# A nanobody against a MAPEG family protein

The starting design is a nanobody (VHH) that lies across a largely hydrophobic, helical surface of a MAPEG family protein from Myriangiales, using both its framework and its three CDR loops.

Target: MAPNLAILSIPAYWLLSLAPHSYALTIASGGSISKFDNRNPRSSTYIDALRKRLSPSDFARYERAEAAHRNGFENLPLYAAAVFAGLLADGVGKGGLVTGNATGESLRKFIYSFFAVRATYNLVYIATADNKKTWIRSALYFLGVGLCIGEFVRAAKVLGD

Starting nanobody: DVQLVESGGGLVQPGGSLRLSCAASGFTDDIDFVGWFRQAPGKEREFIGAILWFNGVPFYAVSEKGRFTISRDNSKNTLYLQMNSLRPEDTAVYYCAAIELIPSLGLGGFYWGQGTLVTVSS

This is the structural model for those sequences.
Amino acid sequence: MAPNLAILSIPAYWLLSLAPHSYALTIASGGSISKFDNRNPRSSTYIDALRKRLSPSDFARYERAEAAHRNGFENLPLYAAAVFAGLLADGVGKGGLVTGNATGESLRKFIYSFFAVRATYNLVYIATADNKKTWIRSALYFLGVGLCIGEFVRAAKVLGD
Amino acid sequence: DVQLVESGGGLVQPGGSLRLSCAASGFTDDIDFVGWFRQAPGKEREFIGAILWFNGVPFYAVSEKGRFTISRDNSKNTLYLQMNSLRPEDTAVYYCAAIELIPSLGLGGFYWGQGTLVTVSS
Repeated sequence: MAPNLAILSIPAYWLLSLAPHSYALTIASGGSISKFDNRNPRSSTYIDALRKRLSPSDFARYERAEAAHRNGFENLPLYAAAVFAGLLADGVGKGGLVTGNATGESLRKFIYSFFAVRATYNLVYIATADNKKTWIRSALYFLGVGLCIGEFVRAAKVLGD
Repeated sequence: DVQLVESGGGLVQPGGSLRLSCAASGFTDDIDFVGWFRQAPGKEREFIGAILWFNGVPFYAVSEKGRFTISRDNSKNTLYLQMNSLRPEDTAVYYCAAIELIPSLGLGGFYWGQGTLVTVSS
């Protein structure tokens, strides 16, 4: 029995959202996780010490990586709900149990597109220091949200019939 | 060839309305979104909103208190931006963009129109 890839995409997105945090920890530790002080990593004293120890460019990159991580986790509930809504919609239209993967083309395209948007978002957010180019991050963020809304609308239409 | 041609820009008085059109052609099945951006003089380009191209569902980034509405005709050939209660701050070049997230031609990303100027002034 093959696992449902749409369901597995939810923990996969969690891992994608965690990757910027792992990168931030690498920056904070000077390339070694064993040097990371994990006692209060969000405190102002920890951040102030980190700012003093890191070069200005490395600290700015650390901050952007953490922001990308938090943004990814903020979207996780919306994404997860959209995947389940799409799965429900795909199942209702078939009129019964089907063997194998019941995932429709719309849901698969949603999942692949969302991952492309979020992966690009992570890379652009970390790489973009220029304040005059923040529109790319904003556009990618809202495109991801729009993809989720699209699946909710599709599911609402199908399930309302 | 993906081609986007904006039209409908012009001079309008404050409080007025304007409907921008974006004629689209050459779309492949790989186009995911078509949407509107604007760029005011001296400012960063701003995302306004878009439509999921395959189902026509609109979504918005700019909190304009419902002044802007994005729609598409049933033929899927034209995207519209209805702008109401226009203010001088809405003066900008408005761009239509088609967005491909998973490029089949190796040129993924954004396809841009030439832009259409909207001037809101007495």

Residues are numbered sequentially along each chain, not by an antibody scheme. The binder's framework residues F37, E44, R45 and W112 gather around target W135, while its loop residues F33, L52, F59 and I99 cover the stretch from target F142 to L147. In CDR3, L101 and I102 reach target Y112, S113 and V117.

Structures and outcomes are computed rather than measured, with each effect resting on how a structure prediction model rates the interface.

## CDR1 and neighboring loop contacts

Trial 1. What does F33V, in CDR1, do to the starting design?

Prediction: It is expected to hurt. Binder F33 rests against target L143 and L147, and valine probably lacks the reach to replace its ring. The variant has no reliable pose in which to check this.

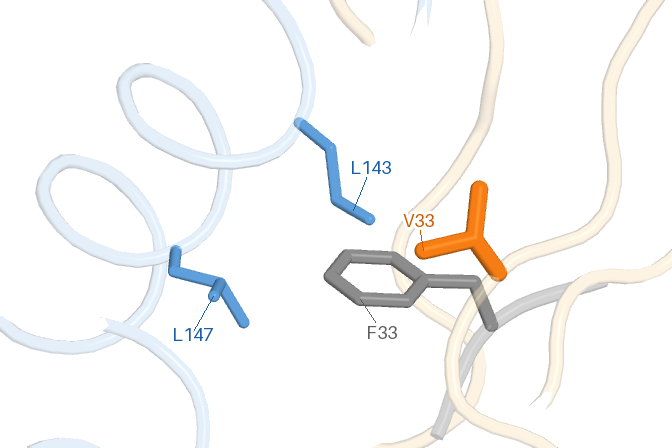
F33V beside target L143 and L147, with the old side chain gray, the new one orange and target residues blue. Throughout, dashed lines are the polar contacts of just the one model drawn; only those that persist from model to model count as bonds in the text.

Trial 2. How does I31Q, in the same loop, fare?

Prediction: Predicted affinity falls. Binder I31 has no consistent contact with the target and the variant's placement is uncertain, so contacts do not explain the loss.

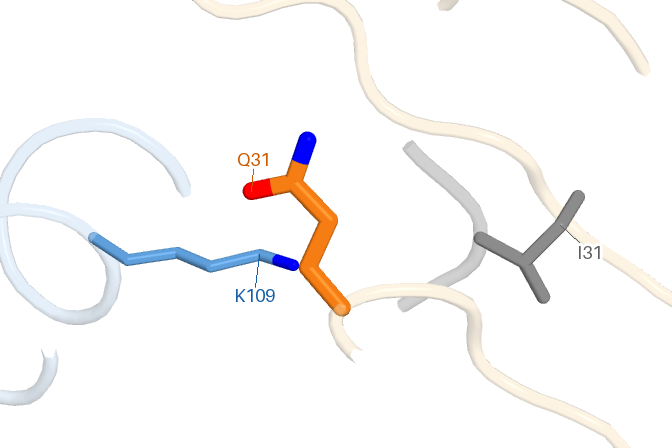
I31Q near target K109, with the variant overlaid on the earlier pose.

Trial 3. What follows from F33P?

Prediction: The variant underperforms in silico and cannot be placed with confidence. Proline removes the ring that covers target L143 and L147 and also restricts the backbone; either could matter.

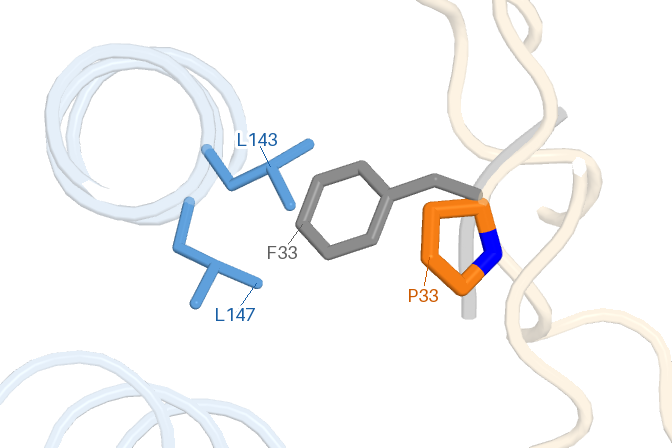
F33P overlaid on the earlier pose, beside target L143 and L147.

Trial 4. How does F59N/L101M, spanning CDR2 and CDR3, compare with the start?

Prediction: It is predicted to bind worse, with no dependable pose. In the start, binder F59 lies against target F142, L143 and G146, and binder L101 against target S113 and V117. Polar asparagine seems a poor match for the first patch, but the two changes are not separated here.

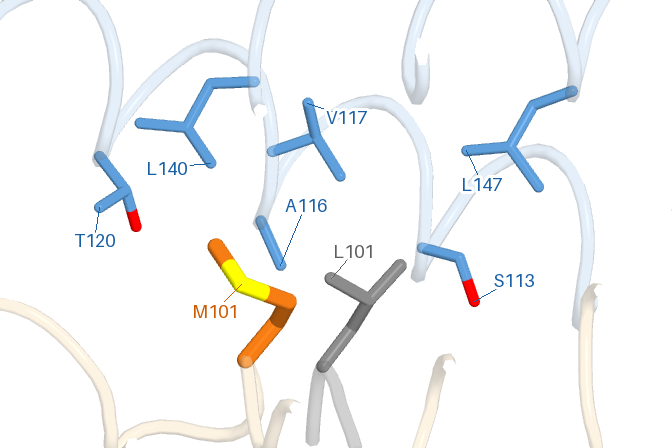
L101M among target S113, A116, V117 and T120.

Trial 5. What happens when D32L removes a charge from CDR1?

Prediction: It is predicted to diminish binding. Binder D32 forms a salt bridge with target K109, which leucine cannot make. That loss may contribute, though the new pose is too uncertain to show what leucine does instead.

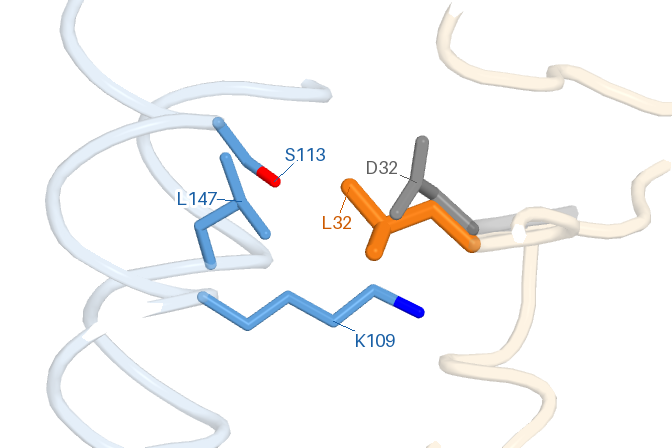
D32L overlaid on the earlier pose, near target K109, S113 and L147.

Trial 6. What is the effect of the conservative change I31L?

Prediction: It is expected to hurt. There is no steady contact to lose and no trustworthy new pose. Since both glutamine and leucine fall short, isoleucine's branching near the backbone may help shape CDR1.

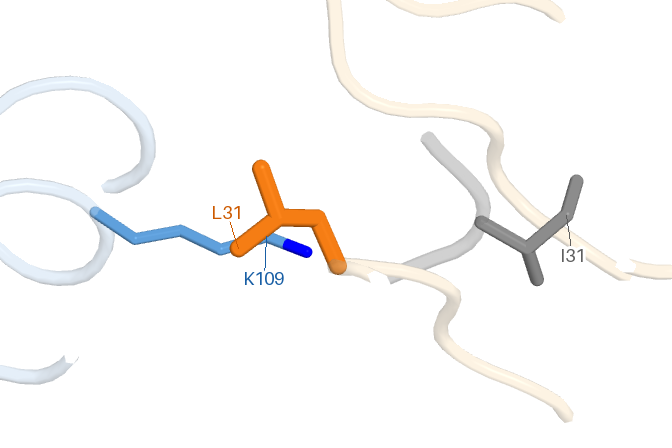
I31L near target K109, superimposed on the earlier pose.

## The CDR2 edge

Trial 7. What does adding a hydroxyl through F54Y do?

Prediction: Predicted affinity rises, and F54Y is carried forward in the running best. Both rings only graze target S106, so the contacts leave the gain unexplained.

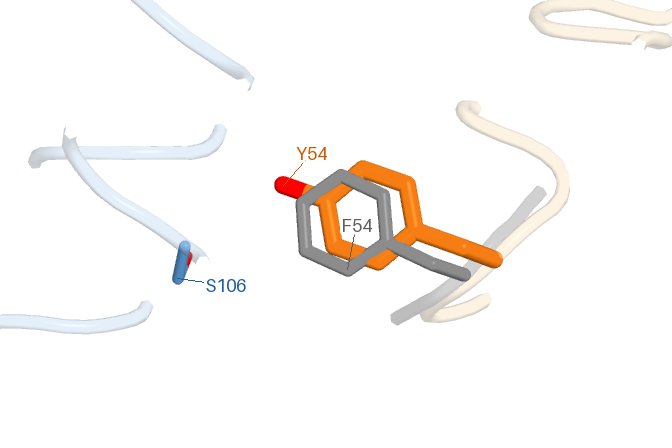
F54Y beside target S106.

## The loops over the hydrophobic face

Trial 8. With Y54 in the binder, how does F33M fare?

Prediction: It is predicted to bind far worse, and its pose is unresolved. Methionine is hydrophobic but flexible, which suggests that target L143 and L147 prefer a broad, rigid ring.

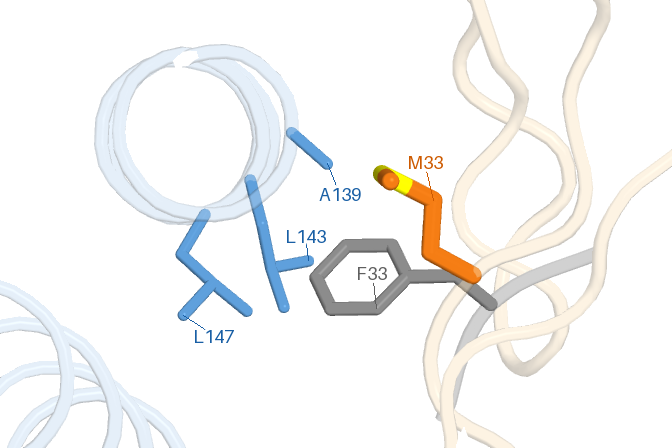
F33M with target A139, L143 and L147.

Trial 9. What about F33I?

Prediction: Predicted affinity falls sharply, without a reliable pose. Valine, proline, methionine and isoleucine all trail phenylalanine, so a nonpolar side chain alone appears insufficient against target L143 and L147.

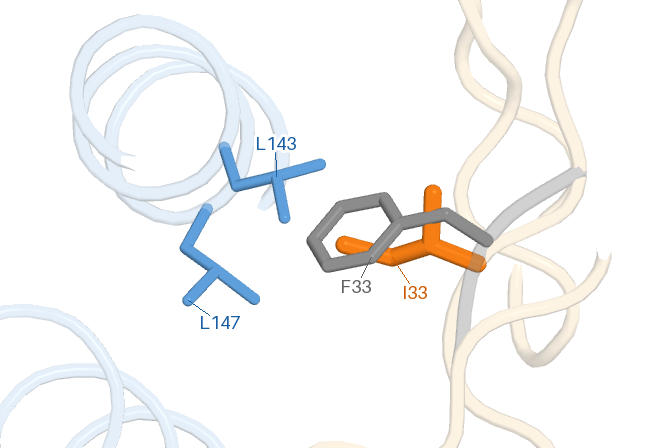
F33I beside target L143 and L147.

Trial 10. What does the CDR3 pair L101M/F110Y do?

Prediction: It underperforms the running best in silico. Binder residue 101 keeps target V117 and trades target S113 for A116, while either ring at binder position 110 meets target W135. These modest differences do not reveal which change is costly.

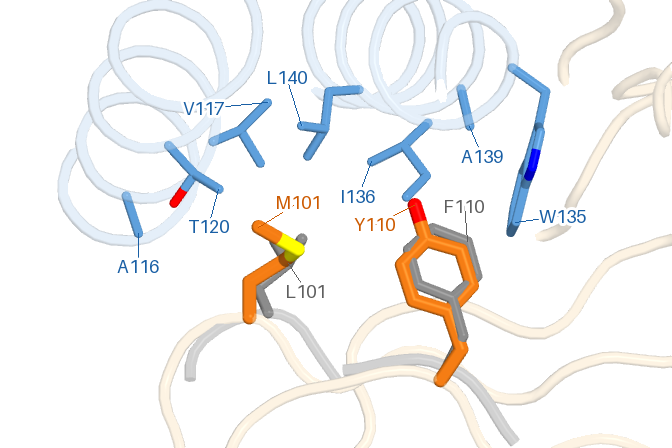
L101M/F110Y with target A116, V117, W135 and L140.

Trial 11. How does F59W/L101H compare?

Prediction: It is expected to hurt greatly, and no clear pose emerges. Tryptophan may crowd the site that binder F59 occupies on target F142, L143 and G146, while histidine brings polarity to a contact with target V117. Either could be responsible.

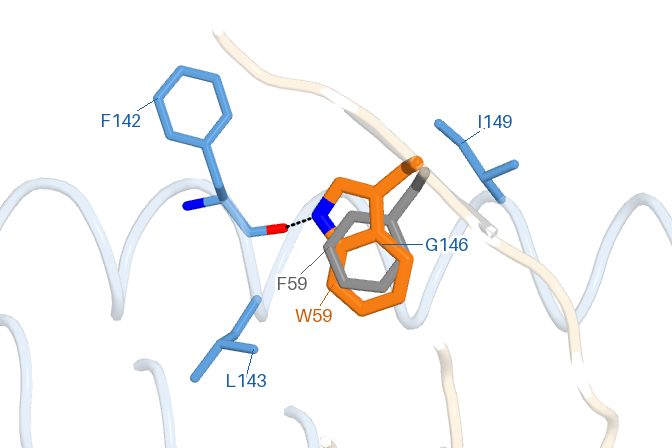
F59W beside target F142, L143, G146 and I149.

Trial 12. What follows from D32P?

Prediction: It is predicted to bind worse. In the running best, D32 only brushes target K109 and S113, so a lost salt bridge is a doubtful explanation. Proline may distort CDR1, but the variant's placement is uncertain.

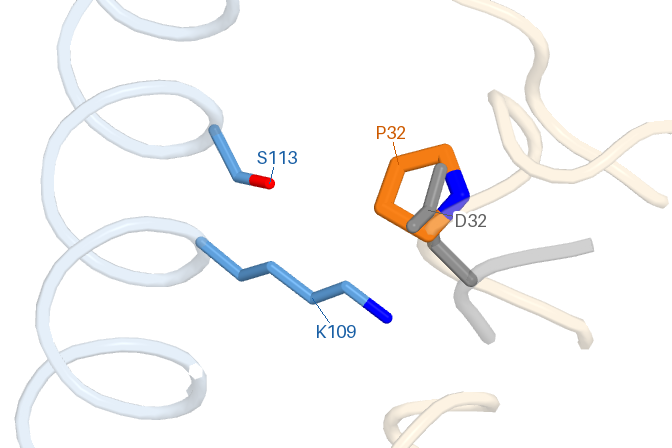
D32P near target K109 and S113.

## The loops and the target surface around K109 to T120

Trial 13. What does a larger CDR2 ring, Y54W, do?

Prediction: It is predicted to boost binding greatly and joins the running best. Where tyrosine skims target S106, tryptophan lies against target K109 and L147, its broad indole plausibly spanning the lysine's carbon chain and the leucine.

Contacts also appear elsewhere. Binder L52 meets target G146, binder S104 forms a backbone-to-backbone hydrogen bond with target Y112, and the backbone of binder L107 hydrogen-bonds to target T120. The loops may be settling more closely as a group.

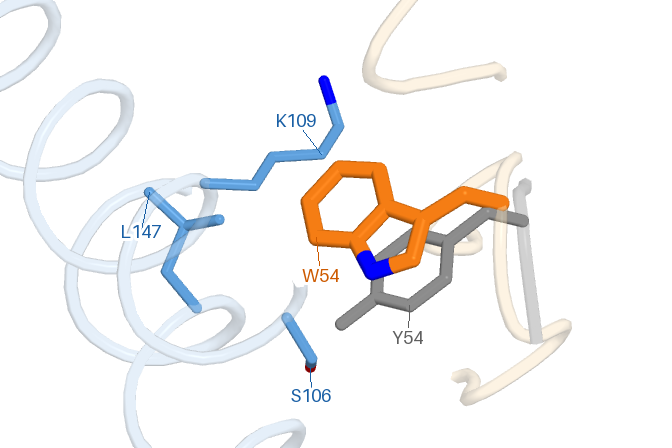
Y54W with target S106, K109 and L147.

Trial 14. How does F59Y/G106S, adding hydroxyls to CDR2 and CDR3, fare?

Prediction: Predicted affinity falls steeply, leaving no dependable pose. Tyrosine's hydroxyl may sit badly where binder F59 meets target F142, L143 and G146. Alternatively, binder G106, which lightly touches target A116 and T120, may need to stay small and flexible.

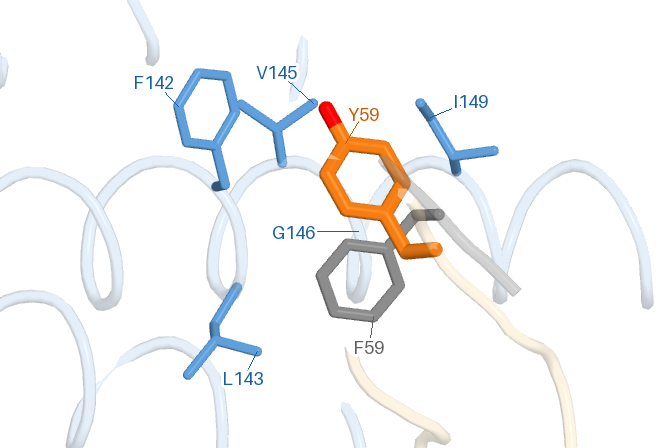
F59Y among target F142, L143, V145 and G146.

Trial 15. What happens with D32I/G108V, in CDR1 and CDR3?

Prediction: The pair outperforms in silico, and both changes enter the running best. Binder position 32 gives up the salt bridge to target K109 seen in the preceding best, and its isoleucine rests on target S113. Binder G108 has no stable contact, whereas valine nestles against target A116, V117 and T120, with a backbone hydrogen bond to that threonine.

Binder F47, W54 and L107 gain packing on target L143, F110 and A119, respectively. Meanwhile, binder L52 loses its packing on target G146, as does binder L101 on target S113 and V117. The added nonpolar contact plausibly outweighs the losses, but neither change can be credited alone.

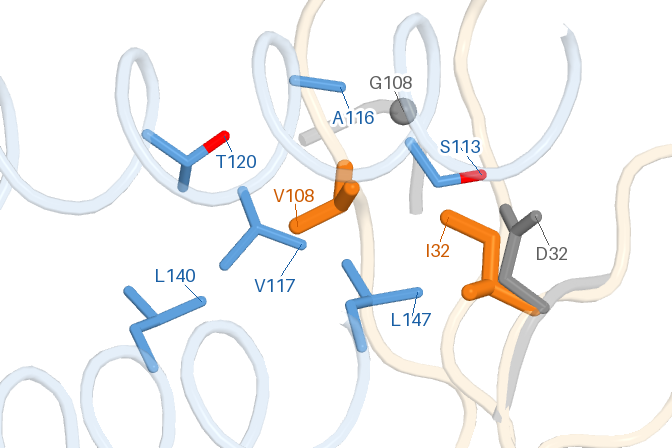
D32I/G108V near target S113, A116, V117 and T120, with the old binder overlaid on the new pose.

Trial 16. What does A50M/L101V, in CDR2 and CDR3, do?

Prediction: It is predicted to diminish binding, so the running best stands. Both positions turn glancing contacts into packing, binder M50 on target L143 and binder V101 on target Y112 and A116. However, binder F47 no longer packs against target A139 and L143. Methionine may displace that ring, though the pair does not isolate it.

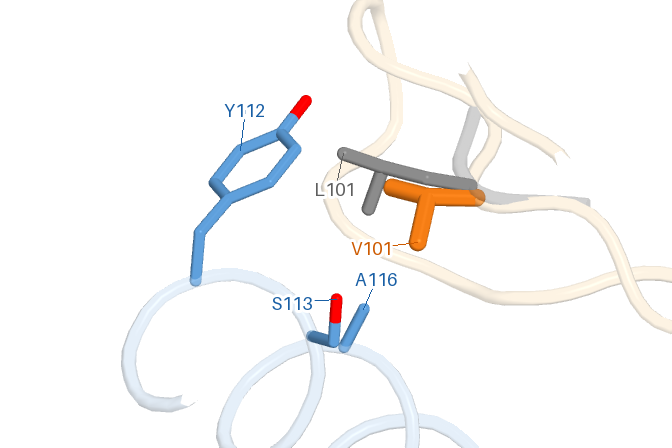
L101V beside target Y112, S113 and A116.

## The whole interface

The overall best design carries D32I/F54W/G108V. It is predicted to bind far better than the start, and its interface is modelled with confidence.

Final nanobody: DVQLVESGGGLVQPGGSLRLSCAASGFTDDIIFVGWFRQAPGKEREFIGAILWWNGVPFYAVSEKGRFTISRDNSKNTLYLQMNSLRPEDTAVYYCAAIELIPSLGLVGFYWGQGTLVTVSS

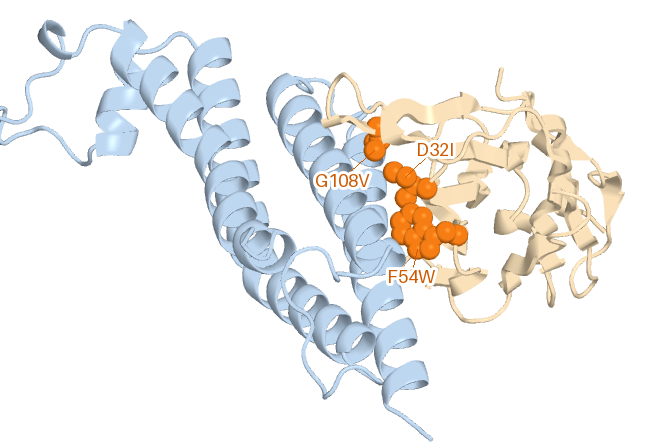
The final complex, with the target pale blue, the binder pale orange and the side chains changed by D32I/F54W/G108V as orange spheres.

The predictions favor broad hydrophobic coverage of the target's helices. In the binder, that means phenylalanine at 33 against target L143 and L147, and tryptophan at 54 reaching from target K109 to L147. As a pair, the branched nonpolar binder residues I32 and V108 are favored along target S113 to T120. Binder F47, F59, I99 and F110 surround target L143, while binder F37, E44, R45 and W112 enclose target W135, although the framework contacts are untested.

The predictions argue against nonaromatic replacements for binder F33, glutamine or leucine at 31, and leucine or proline at 32. They also favor keeping binder F59 and L101, and more tentatively A50, G106 and F110, since all of these are changed only in pairs. A new contact is best weighed against what its neighbors lose.